# Residue-level notes on a 63-residue minibinder for a DUF86 domain-containing protein

## The target surface

The binder covers a largely helical face of a DUF86 domain-containing protein from Gammaproteobacteria. This face mixes small and greasy side chains with many charged ones. Every structure and every outcome described here is a model prediction, so experiments might show something different.

Target sequence: MAQPDAVEFSYFQEQLMLTQKMVALLRYSFERTTPIAPLFETENFSTQINMEQAEILEGLTARFARLADTLTQKLFRAIDALELTDEGSLIDRFNRMEKRDIVTDAQTLIEMRKLTNKIAHDYVLEDLIPLYQSVFHQCDMLFNVVDAIANYAREQGWA

Starting binder sequence: DDAFLRRLLDFLASFARYVTGNDDDDDDDDEEAMISVFGTPMGAMIAFYFVEDFYIIYLEERQ

Here is the predicted structure of the unmutated complex.
């Protein structure tokens, strides 16, 4: 009796496809950031960075935050809806992703949420090094999560 | 296009709720959350990338 309808399947497929396009854009920014990453180690980062490098880091940050939000608020919820387990808090939502093996440890999703919150509220330039560094180092986890969702959907017969 | 605008506005509101810690579905707070988030320099920059990237995705869907 608890079988999801066609609307829920269509919504999940739409959100997965959108998310995969967001990953492609984030990956583009990630690859352009890789040669900039050694500057994170310098004490005079803000005076060493040029305008092009700043734009690349801003794009990385924005695309990271967008993907984190879409995962949390759209795609994870769509998975929960298909499995009729959509109650509880955001932390419960992350724990379900770990139980599904979409992420190895729900703590990494909690850190993703904390980082996205920091992005929205912390923008003083001299504090940006830890922000950019954290964003850069969390991108692989996001790439892996989206791939794991695609694989999970195939295993469930949703794709 | 109505579908594009609806998708963009939904995404902006969702993001604002997400980063302010207001994860419920109460739409009454969306305007205040969006002003709080997108009225900052970082938030405005994020909004520009959201609009640009969504427009690119929209154009690809029409091809």
């Amino acid at each position: 009796m608890a079988q999801p309808d066609a609307v829920e399947f269509s919504y999940f497929q739409e959100q997965l496809m959108l998310t995969q396009k967001m990953v492609a854009l984030l990956r583009y920014s990630f690859e352009r950031t890789t040669p900039i990453a050694p500057l994170f180690e310098t004490e005079n980062f803000s005076t060493q960075i040029n305008m092009e490098q700043a734009e690349i880091l801003e794009g990385l940050t924005a695309r990271f935050a967008r993907l984190a939000d879409t995962l949390t608020q759209k795609l994870f919820r769509a998975i929960d809806a298909l499995e009729l387990t959509d109650e509880g808090s955001l932390i419960d939502r992350f724990n379900r992703m770990e139980k599904r093996d979409i992420v190895t440890d729900a703590q990494t999703l909690i850190e993703m949420r904390k980082l996205t919150n920091k992005i929205a509220h912390d923008y003083v330039l001299e504090d940006l090094i830890p922000l950019y560094q954290s964003v850069f180092h969390q991108c692989d986890m996001l790439f892996n999560v989206v791939d794991a969702i695609a694989n999970y959907a195939r295993e469930q017969g949703w794709a | 296009d109505d579908a594009f605008l609806r998708r963009l506005l939904d995404f902006l509101a969702s993001f604002a709720r997400y980063v302010t810690g207001n994860d419920d579905d109460d739409d009454d707070d969306d305007e205040e959350a969006m002003i709080s988030v997108f009225g900052t320099p970082m938030g405005a920059m994020i909004a520009f990338y959201f609009v640009e990237d969504f427009y690119i995705i929209y154009l690809e869907e029409r091809q």

In the starting model, two binder helices and a connecting loop meet the target. Helix 1 of the binder runs along the target's Ala65, Ala68, Asp69, Gln73 and Thr116, with Tyr18 making the most contacts. Helix 3 lies over the target's Glu55, Glu58, Ala62, Arg63 and Arg66, and its far end reaches Leu18, Lys21 and Leu25. The acidic loop joins the two. Each design below is compared with the parent sequence, meaning the best design up to that point.

## Helix 3 and the facing side of helix 1

The first design carries I46L/F54Q, two mutations in the binder's helix 3. It is expected to enhance affinity strongly, and it becomes the parent sequence. Ile46 touches the target's Ala62; Leu46 keeps that contact and adds Ile119. Phe54 only grazes the target's Arg66, whereas Gln54 hydrogen-bonds to it. A polar side chain plausibly suits this charged neighbor better than an aromatic ring, although the two mutations are not separated. Binder Asp53 gives up its salt bridge with Arg66.

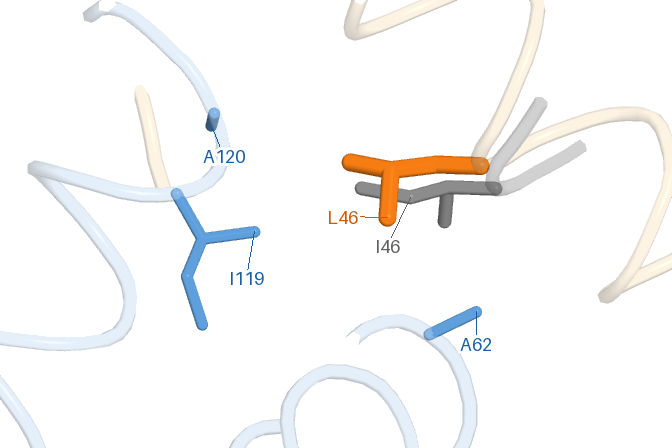
Close-up of I46L, with the old side chain gray, the new one orange and the target's Ala62, Ile119 and Ala120 blue. Here and below, any dashes link polar atoms that lie close in one sampled model; only those that persist from model to model count as bonds in the text.

The next design combines F11E, in the binder's helix 1, with E61I, near the end of helix 3. The predicted effect is positive, and this design is the new parent sequence. Phe11 lies against the target's Arg66 and Asp69; Glu11 forms a salt bridge with Arg66 instead, a natural pairing of opposite charges. Glu61 loses its salt bridge with the target's Lys21, but Ile61 rests against Met17 and Lys21, while binder Glu60 now pairs with that lysine. The gain belongs to the pair of mutations.

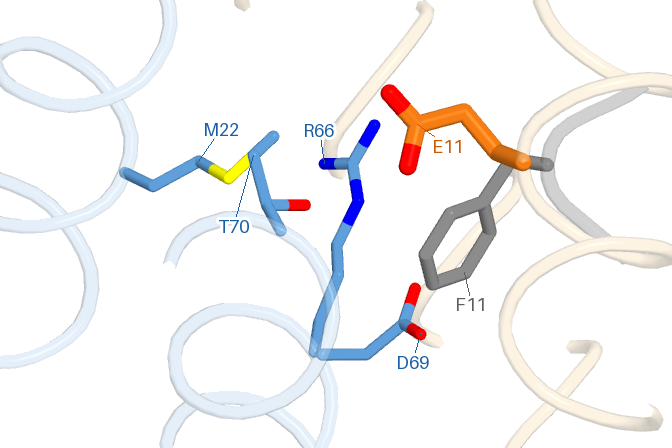
Close-up of F11E with the target's Met22, Arg66, Asp69 and Thr70.

Y49S/I61L alters two positions on helix 3 of the binder. Affinity is predicted to stay about the same, and the parent sequence is kept. Tyr49 hydrogen-bonds through its side chain to the backbone of the target's Glu55 and lies over Glu58, Gly59 and Ala62. Ser49 keeps only a light touch on Ala62. Leu61 makes the same contacts as Ile61, with Met17 and Lys21. The contacts do not explain why so large a loss at position 49 costs so little.

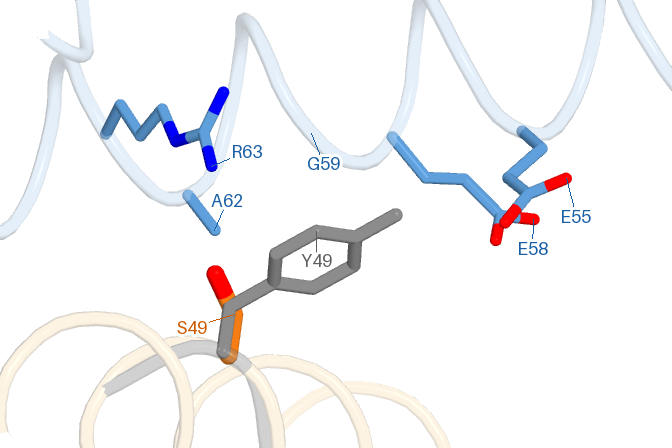
Close-up of Y49S with the target's Glu55, Glu58, Gly59, Ala62 and Arg63.

## Tyr18, the loop and the start of helix 3

Y18I/M42D pairs a mutation in helix 1 with one at the start of helix 3. It is predicted to destabilize the complex severely, so the parent sequence stands. Tyr18 nestles among the target's Ala68, Asp69, Thr72, Gln73, Arg113 and Thr116, hydrogen-bonds to Thr72, and bonds to Arg113 through its backbone. Met42 touches Tyr123. The model finds no reliable placement for the variant, so its new contacts cannot be read. Isoleucine lacks tyrosine's ring and hydroxyl, which may matter here, but M42D is not excluded as a cause.

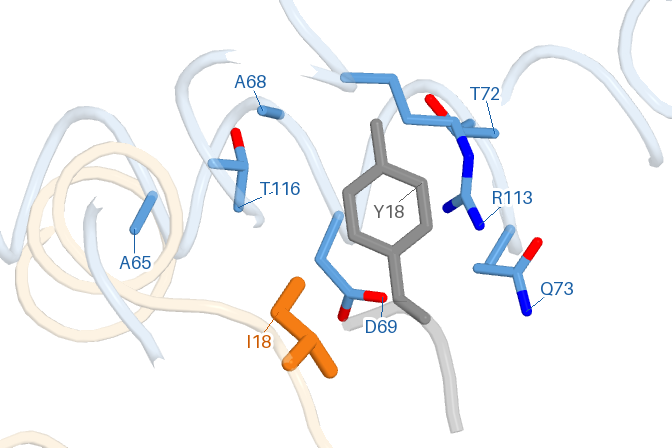
Close-up of Y18I, laid onto the earlier design's pose, with the target's Ala65, Ala68, Asp69, Thr72, Gln73, Arg113 and Thr116.

D24E/M42S changes one loop residue and one helix 3 residue of the binder. It is predicted to bind far more weakly, and the parent sequence remains. Asp24 lies at the edge of the target's Arg77, and Met42 rests on Tyr123. Both are modest contacts, and D24E preserves the negative charge. The placement of the variant is again unreliable, and the parent's contacts do not account for so large a drop.

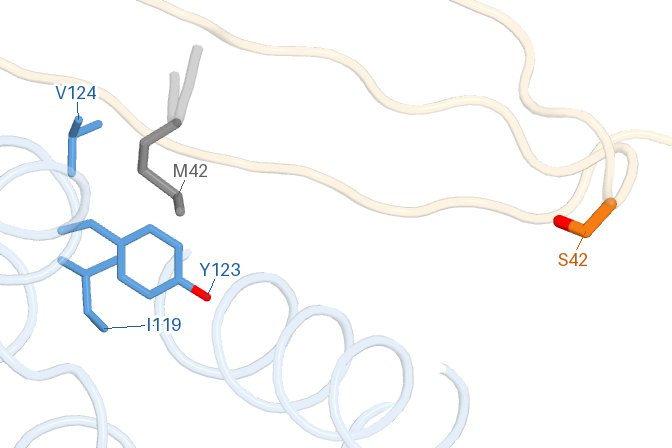
Close-up of M42S, laid onto the earlier design's pose, with the target's Ile119, Tyr123 and Val124.

## The face of helix 3 over Ala62 and Arg66

F50L/Q54L places leucine at two helix 3 positions of the binder. This design is expected to reduce affinity sharply, and the parent sequence is unchanged. Phe50 covers the target's Ala62 and Arg66; Leu50 keeps only Arg66, with an added hydrogen bond from its backbone. Leu54 merely skims Arg66, probably because its nonpolar side chain cannot replace Gln54's hydrogen bond. On helix 1, binder Phe15 also loses the target's Thr116 and Ala120. The two mutations share the blame.

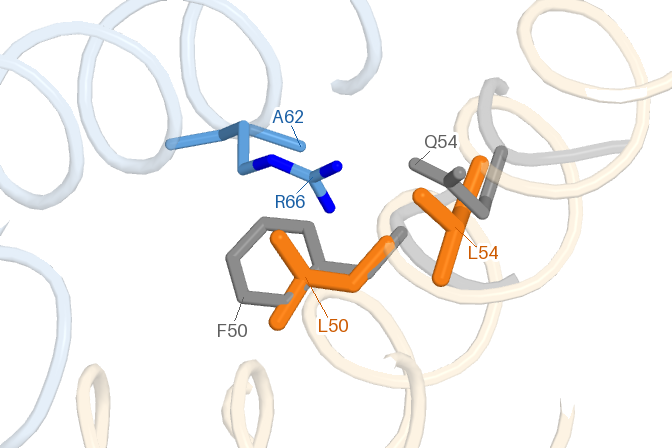
Close-up of F50L and Q54L with the target's Ala62 and Arg66.

D23H/I57L joins a loop mutation to one in the binder's helix 3. The predicted effect is negative, and the parent sequence carries on. Asp23 forms a salt bridge with the target's Arg113 and hydrogen-bonds through its backbone to Gln73 and Arg77; His23 has no lasting contact. Leu57 still meets Lys21 and Leu25, as Ile57 does. Losing the acidic side chain beside Arg113 is a likely contributor, though a subtler effect of I57L remains possible.

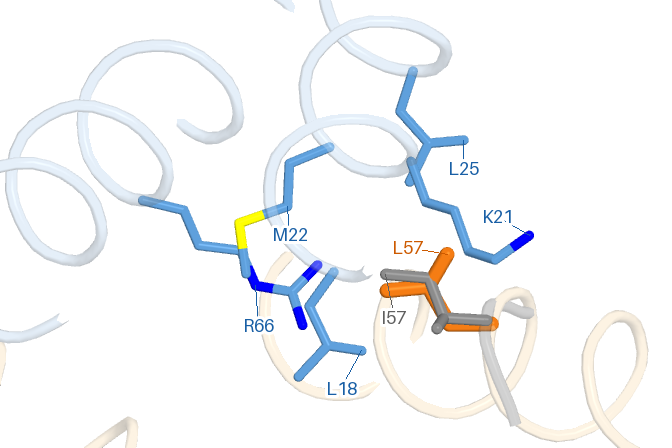
Close-up of I57L with the target's Leu18, Lys21, Met22, Leu25 and Arg66.

M42L/L46P alters two residues in the first part of helix 3. It is predicted to destabilize the complex severely, leaving the parent sequence in place. Met42 touches the target's Tyr123, and Leu46 sits against Ala62 and Ile119. The model gives no dependable pose for the variant. Proline commonly disrupts a helix when placed inside one, so L46P is the more likely cause, but M42L is present too.

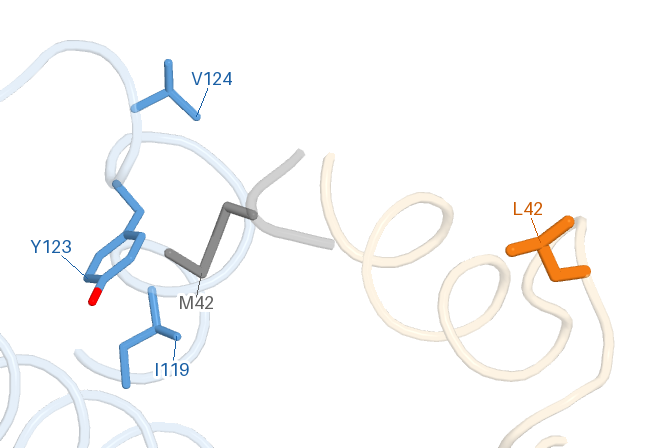
Close-up of M42L, laid onto the earlier design's pose, with the target's Ile119, Tyr123 and Val124.

Y49L/F50L replaces two neighboring aromatic residues on the binder's helix 3. Predicted binding is much weaker, and the parent sequence is retained. Leu49 still meets the target's Glu58 and Ala62 but loses Gly59 and the side-chain hydrogen bond to the backbone of Glu55. Leu50 keeps Arg66 and loses Ala62. Smaller, nonaromatic side chains probably cover this patch less well. Since Y49S is tolerated alongside I61L, F50L draws suspicion, without being isolated.

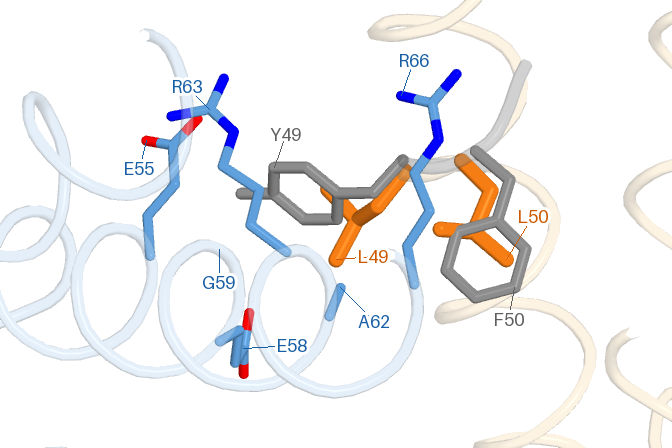
Close-up of Y49L and F50L with the target's Glu55, Glu58, Gly59, Ala62, Arg63 and Arg66.

M42E/M45A removes two methionines from the binder's helix 3. The predicted affinity is essentially unchanged, and the parent sequence stays. Met42 loses the target's Tyr123 and Met45 loses Glu58, with neither replacement making a durable contact. Elsewhere, binder Asp23 gains a contact with Leu90, and the Tyr49 hydrogen bond moves from the backbone of Glu55 to Glu58. These gains may offset the losses. Together, at least, the two methionine contacts appear dispensable.

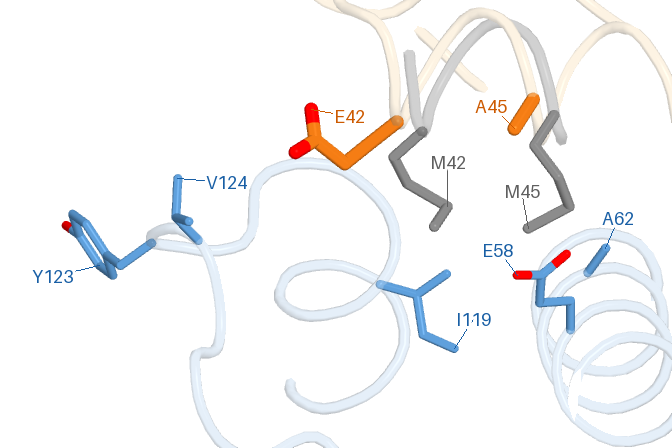
Close-up of M42E and M45A with the target's Glu58, Ala62, Ile119, Tyr123 and Val124.

## Helix 1 and the loop beside it

E11R/S14E changes the charge at two helix 1 positions of the binder. This design is expected to reduce affinity, and the parent sequence persists. Glu11 pairs with the target's Arg66, but Arg11 puts a second positive charge near it. Ser14 hydrogen-bonds to Asp69, while Glu14 brings a negative charge close to that aspartate, even as it gains a salt bridge with Lys74 and contact with Gln73. Repulsion between like charges at both sites is a plausible reason for the loss.

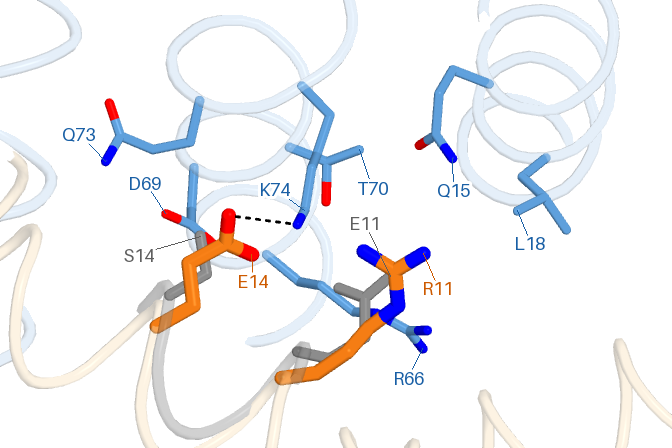
Close-up of E11R and S14E with the target's Gln15, Leu18, Arg66, Asp69, Thr70, Gln73 and Lys74.

Y18A/D53Y touches both binder helices. It is predicted to bind far more weakly, and the parent sequence is not replaced. Tyr18 has the broad set of contacts described earlier, and Asp53 forms a salt bridge with the target's Arg63 while resting on Leu25. No trustworthy pose emerges for the variant. Alanine is too small to fill tyrosine's place and tyrosine carries no negative charge for Arg63, so either mutation could be responsible.

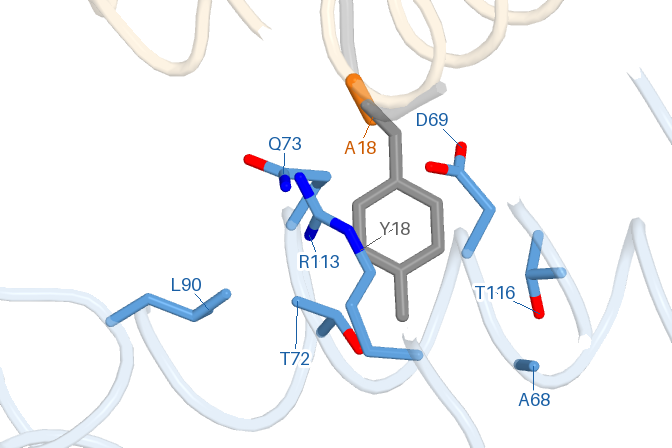
Close-up of Y18A with the target's Ala68, Asp69, Thr72, Gln73, Leu90, Arg113 and Thr116.

E11K/Q54G alters one residue on each of the binder's two helices. The predicted effect is negative, and the parent sequence holds. Lys11 swaps the salt bridge with the target's Arg66 for one with Asp69, hydrogen-bonds to Thr70 and still lies along Arg66. Gly54, having no side chain, loses the hydrogen bond to Arg66. Binder Asp23 gains a salt bridge with Arg77, and Phe50 gains a backbone hydrogen bond to Arg66. These new contacts evidently do not compensate, but which mutation costs more is unclear.

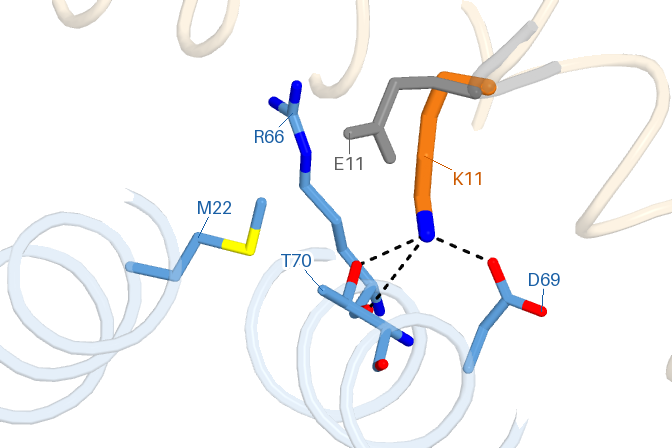
Close-up of E11K with the target's Met22, Arg66, Asp69 and Thr70.

G21M/Q54E combines a loop mutation with one on helix 3. It is predicted to destabilize the complex severely, and the parent sequence is kept. Gly21 just brushes the target's Arg113, and Gln54 hydrogen-bonds to Arg66. The variant has no reliable pose. Glutamate might be expected to suit an arginine, so the contacts leave the collapse unexplained; the much larger side chain at position 21 is one possible cause.

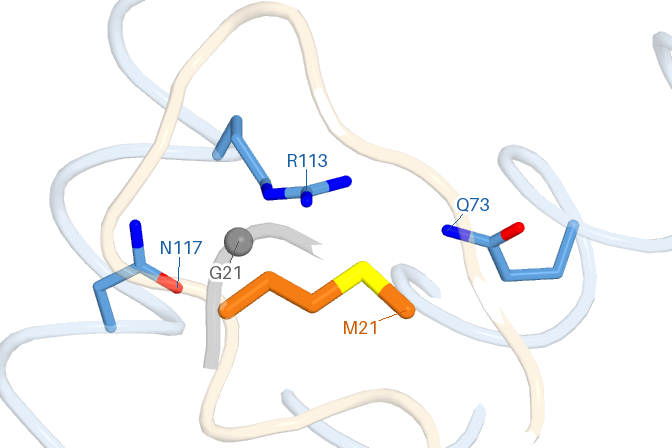
Close-up of G21M with the target's Gln73, Arg113 and Asn117.

## Returning to both helices

F50Y/I57F modifies two helix 3 residues of the binder. A sharp loss of affinity is expected, and the parent sequence remains. Tyr50 keeps the target's Arg66 but not Ala62. Phe57 meets Leu18 and Lys21 and gives up Leu25, while binder Ile61 loses both Met17 and Lys21. The bulkier Phe57 may crowd out its neighbor, although F50Y could contribute as well.

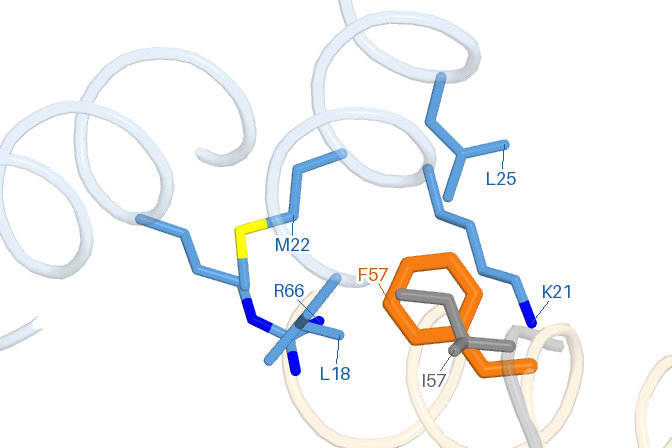
Close-up of I57F with the target's Leu18, Lys21, Met22, Leu25 and Arg66.

R7P/E11V changes two positions on the binder's helix 1. It is predicted to bind more tightly, and it becomes the parent sequence. Arg7 lies only loosely near the target's Glu14, Gln15 and Leu18, and Pro7 makes no lasting contact. Val11 exchanges the salt bridge with Arg66 for contact along that residue. Binder Asp23 also reaches Leu90, while Arg17 comes near Lys74, a pairing of like charges. The contacts do not clearly explain the gain, which cannot be assigned to either mutation.

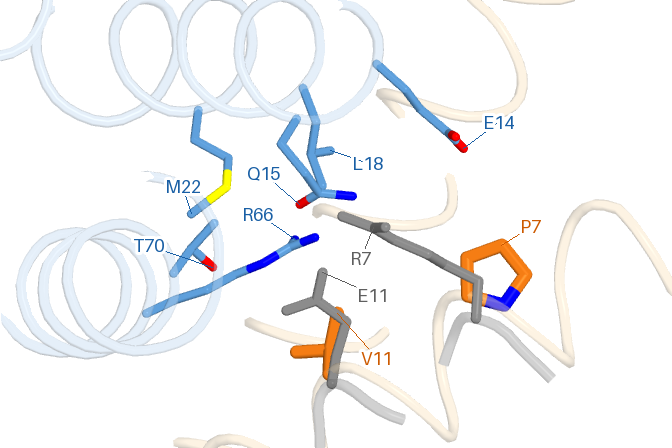
Close-up of E11V and R7P with the target's Glu14, Gln15, Leu18, Met22, Arg66 and Thr70.

V19Q/M42L pairs a helix 1 mutation with one at the start of helix 3. The complex is predicted to be strongly destabilized, and the parent sequence stands. Val19 rests on the target's Ala120 and hydrogen-bonds to His121 through its backbone; Gln19 keeps only a faint contact with Ala120. Leu42 actually gains Tyr123. The whole binder moves, and Tyr18 loses Ala68 and Thr72. A polar side chain probably suits the spot beside Ala120 poorly, but the shift blurs any single cause.

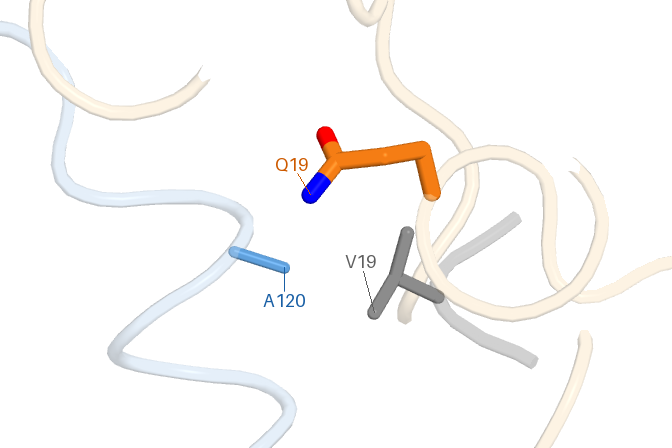
Close-up of V19Q, with the old binder laid onto the new pose, and the target's Ala120.

V19T/D53E again involves both binder helices. Affinity is expected to fall sharply, and the parent sequence is unchanged. Thr19 loses the target's Ala120 and hardly reaches His121. Glu53 retains Leu25 and the Arg63 salt bridge, and adds one with Arg66. The binder shifts, however: Val11 leaves Arg66, Ser14 loses its hydrogen bond to Asp69, and Phe15 loses Ala65. Glutamate's extra length may disturb the fit despite its correct charge, but V19T may be equally at fault.

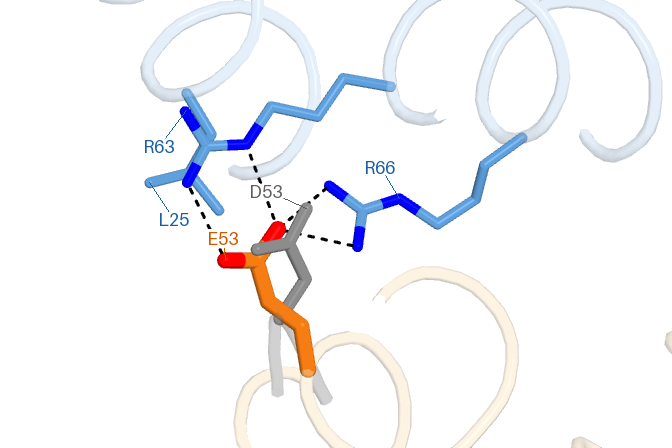
Close-up of D53E with the target's Leu25, Arg63 and Arg66.

L46V/F50Y alters two positions on the binder's helix 3. It is predicted to bind much more weakly, and the parent sequence is retained. Val46 keeps the target's Ala62 but loses Ile119, plausibly because its side chain is shorter. Tyr50 hydrogen-bonds through its side chain to the backbone of Arg66 and still touches that residue, yet gives up Ala62. A new backbone hydrogen bond from binder Phe15 to Asp69 does not rescue the design.

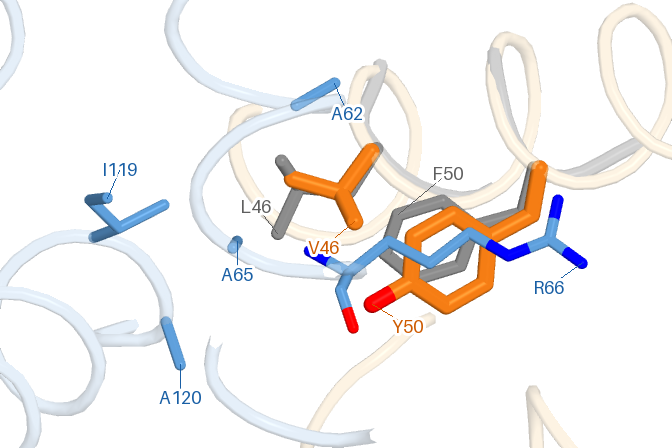
Close-up of F50Y and L46V with the target's Ala62, Ala65, Arg66, Ile119 and Ala120.

The best design overall is therefore the one that introduced R7P/E11V. Relative to the starting binder it carries R7P, F11V, I46L, F54Q and E61I, and it is predicted to bind far more tightly.

Final binder sequence: DDAFLRPLLDVLASFARYVTGNDDDDDDDDEEAMISVFGTPMGAMLAFYFVEDQYIIYLEIRQ

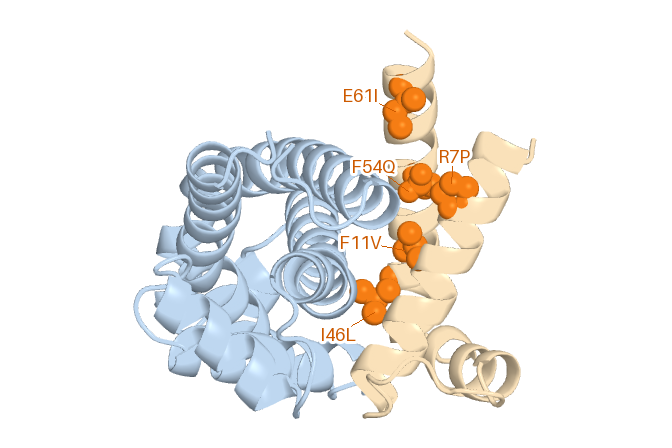
The whole final complex, with the target pale blue, the binder pale orange and the side chains that differ from the start shown as orange spheres.

## What this target wants from a binder

The predictions favor a large aromatic residue at the center of helix 1. Tyr18 spans the target's Ala68 to Thr116, and both designs that replace it fail badly, though each carries a second mutation. Val19, beside Ala120, is best left small and nonpolar, since both polar replacements accompany large losses. Ser14 suits Asp69, and adding an acid there is a risk. Position 11 accepts glutamate or, better still in its pairing with R7P, valine; lysine and arginine near Arg66 appear in weaker designs.

On helix 3, the predictions favor Leu46 against Ala62 and Ile119, Phe50 over Ala62 and Arg66, and Gln54 bonded to Arg66. Every design that changes Phe50, even to tyrosine, does much worse, always with a partner mutation. Asp53 fits Arg63, and a correct charge alone may not make glutamate an adequate substitute. At the far end, Ile57 and a nonpolar residue at position 61 suit the patch around Met17, Lys21 and Leu25, where leucine at 61 appears as good as isoleucine.

In the loop, Asp23 answers the target's arginines, and Gly21 and Asp24 are safest unchanged, on thinner evidence. Tyr49, Met42 and Met45 look more forgiving, at least in the Y49S/I61L and M42E/M45A combinations. What to avoid, on these predictions, is proline within helix 3, added positive charge near Arg66, and trading a well-fitted side chain for one that merely makes a new polar contact.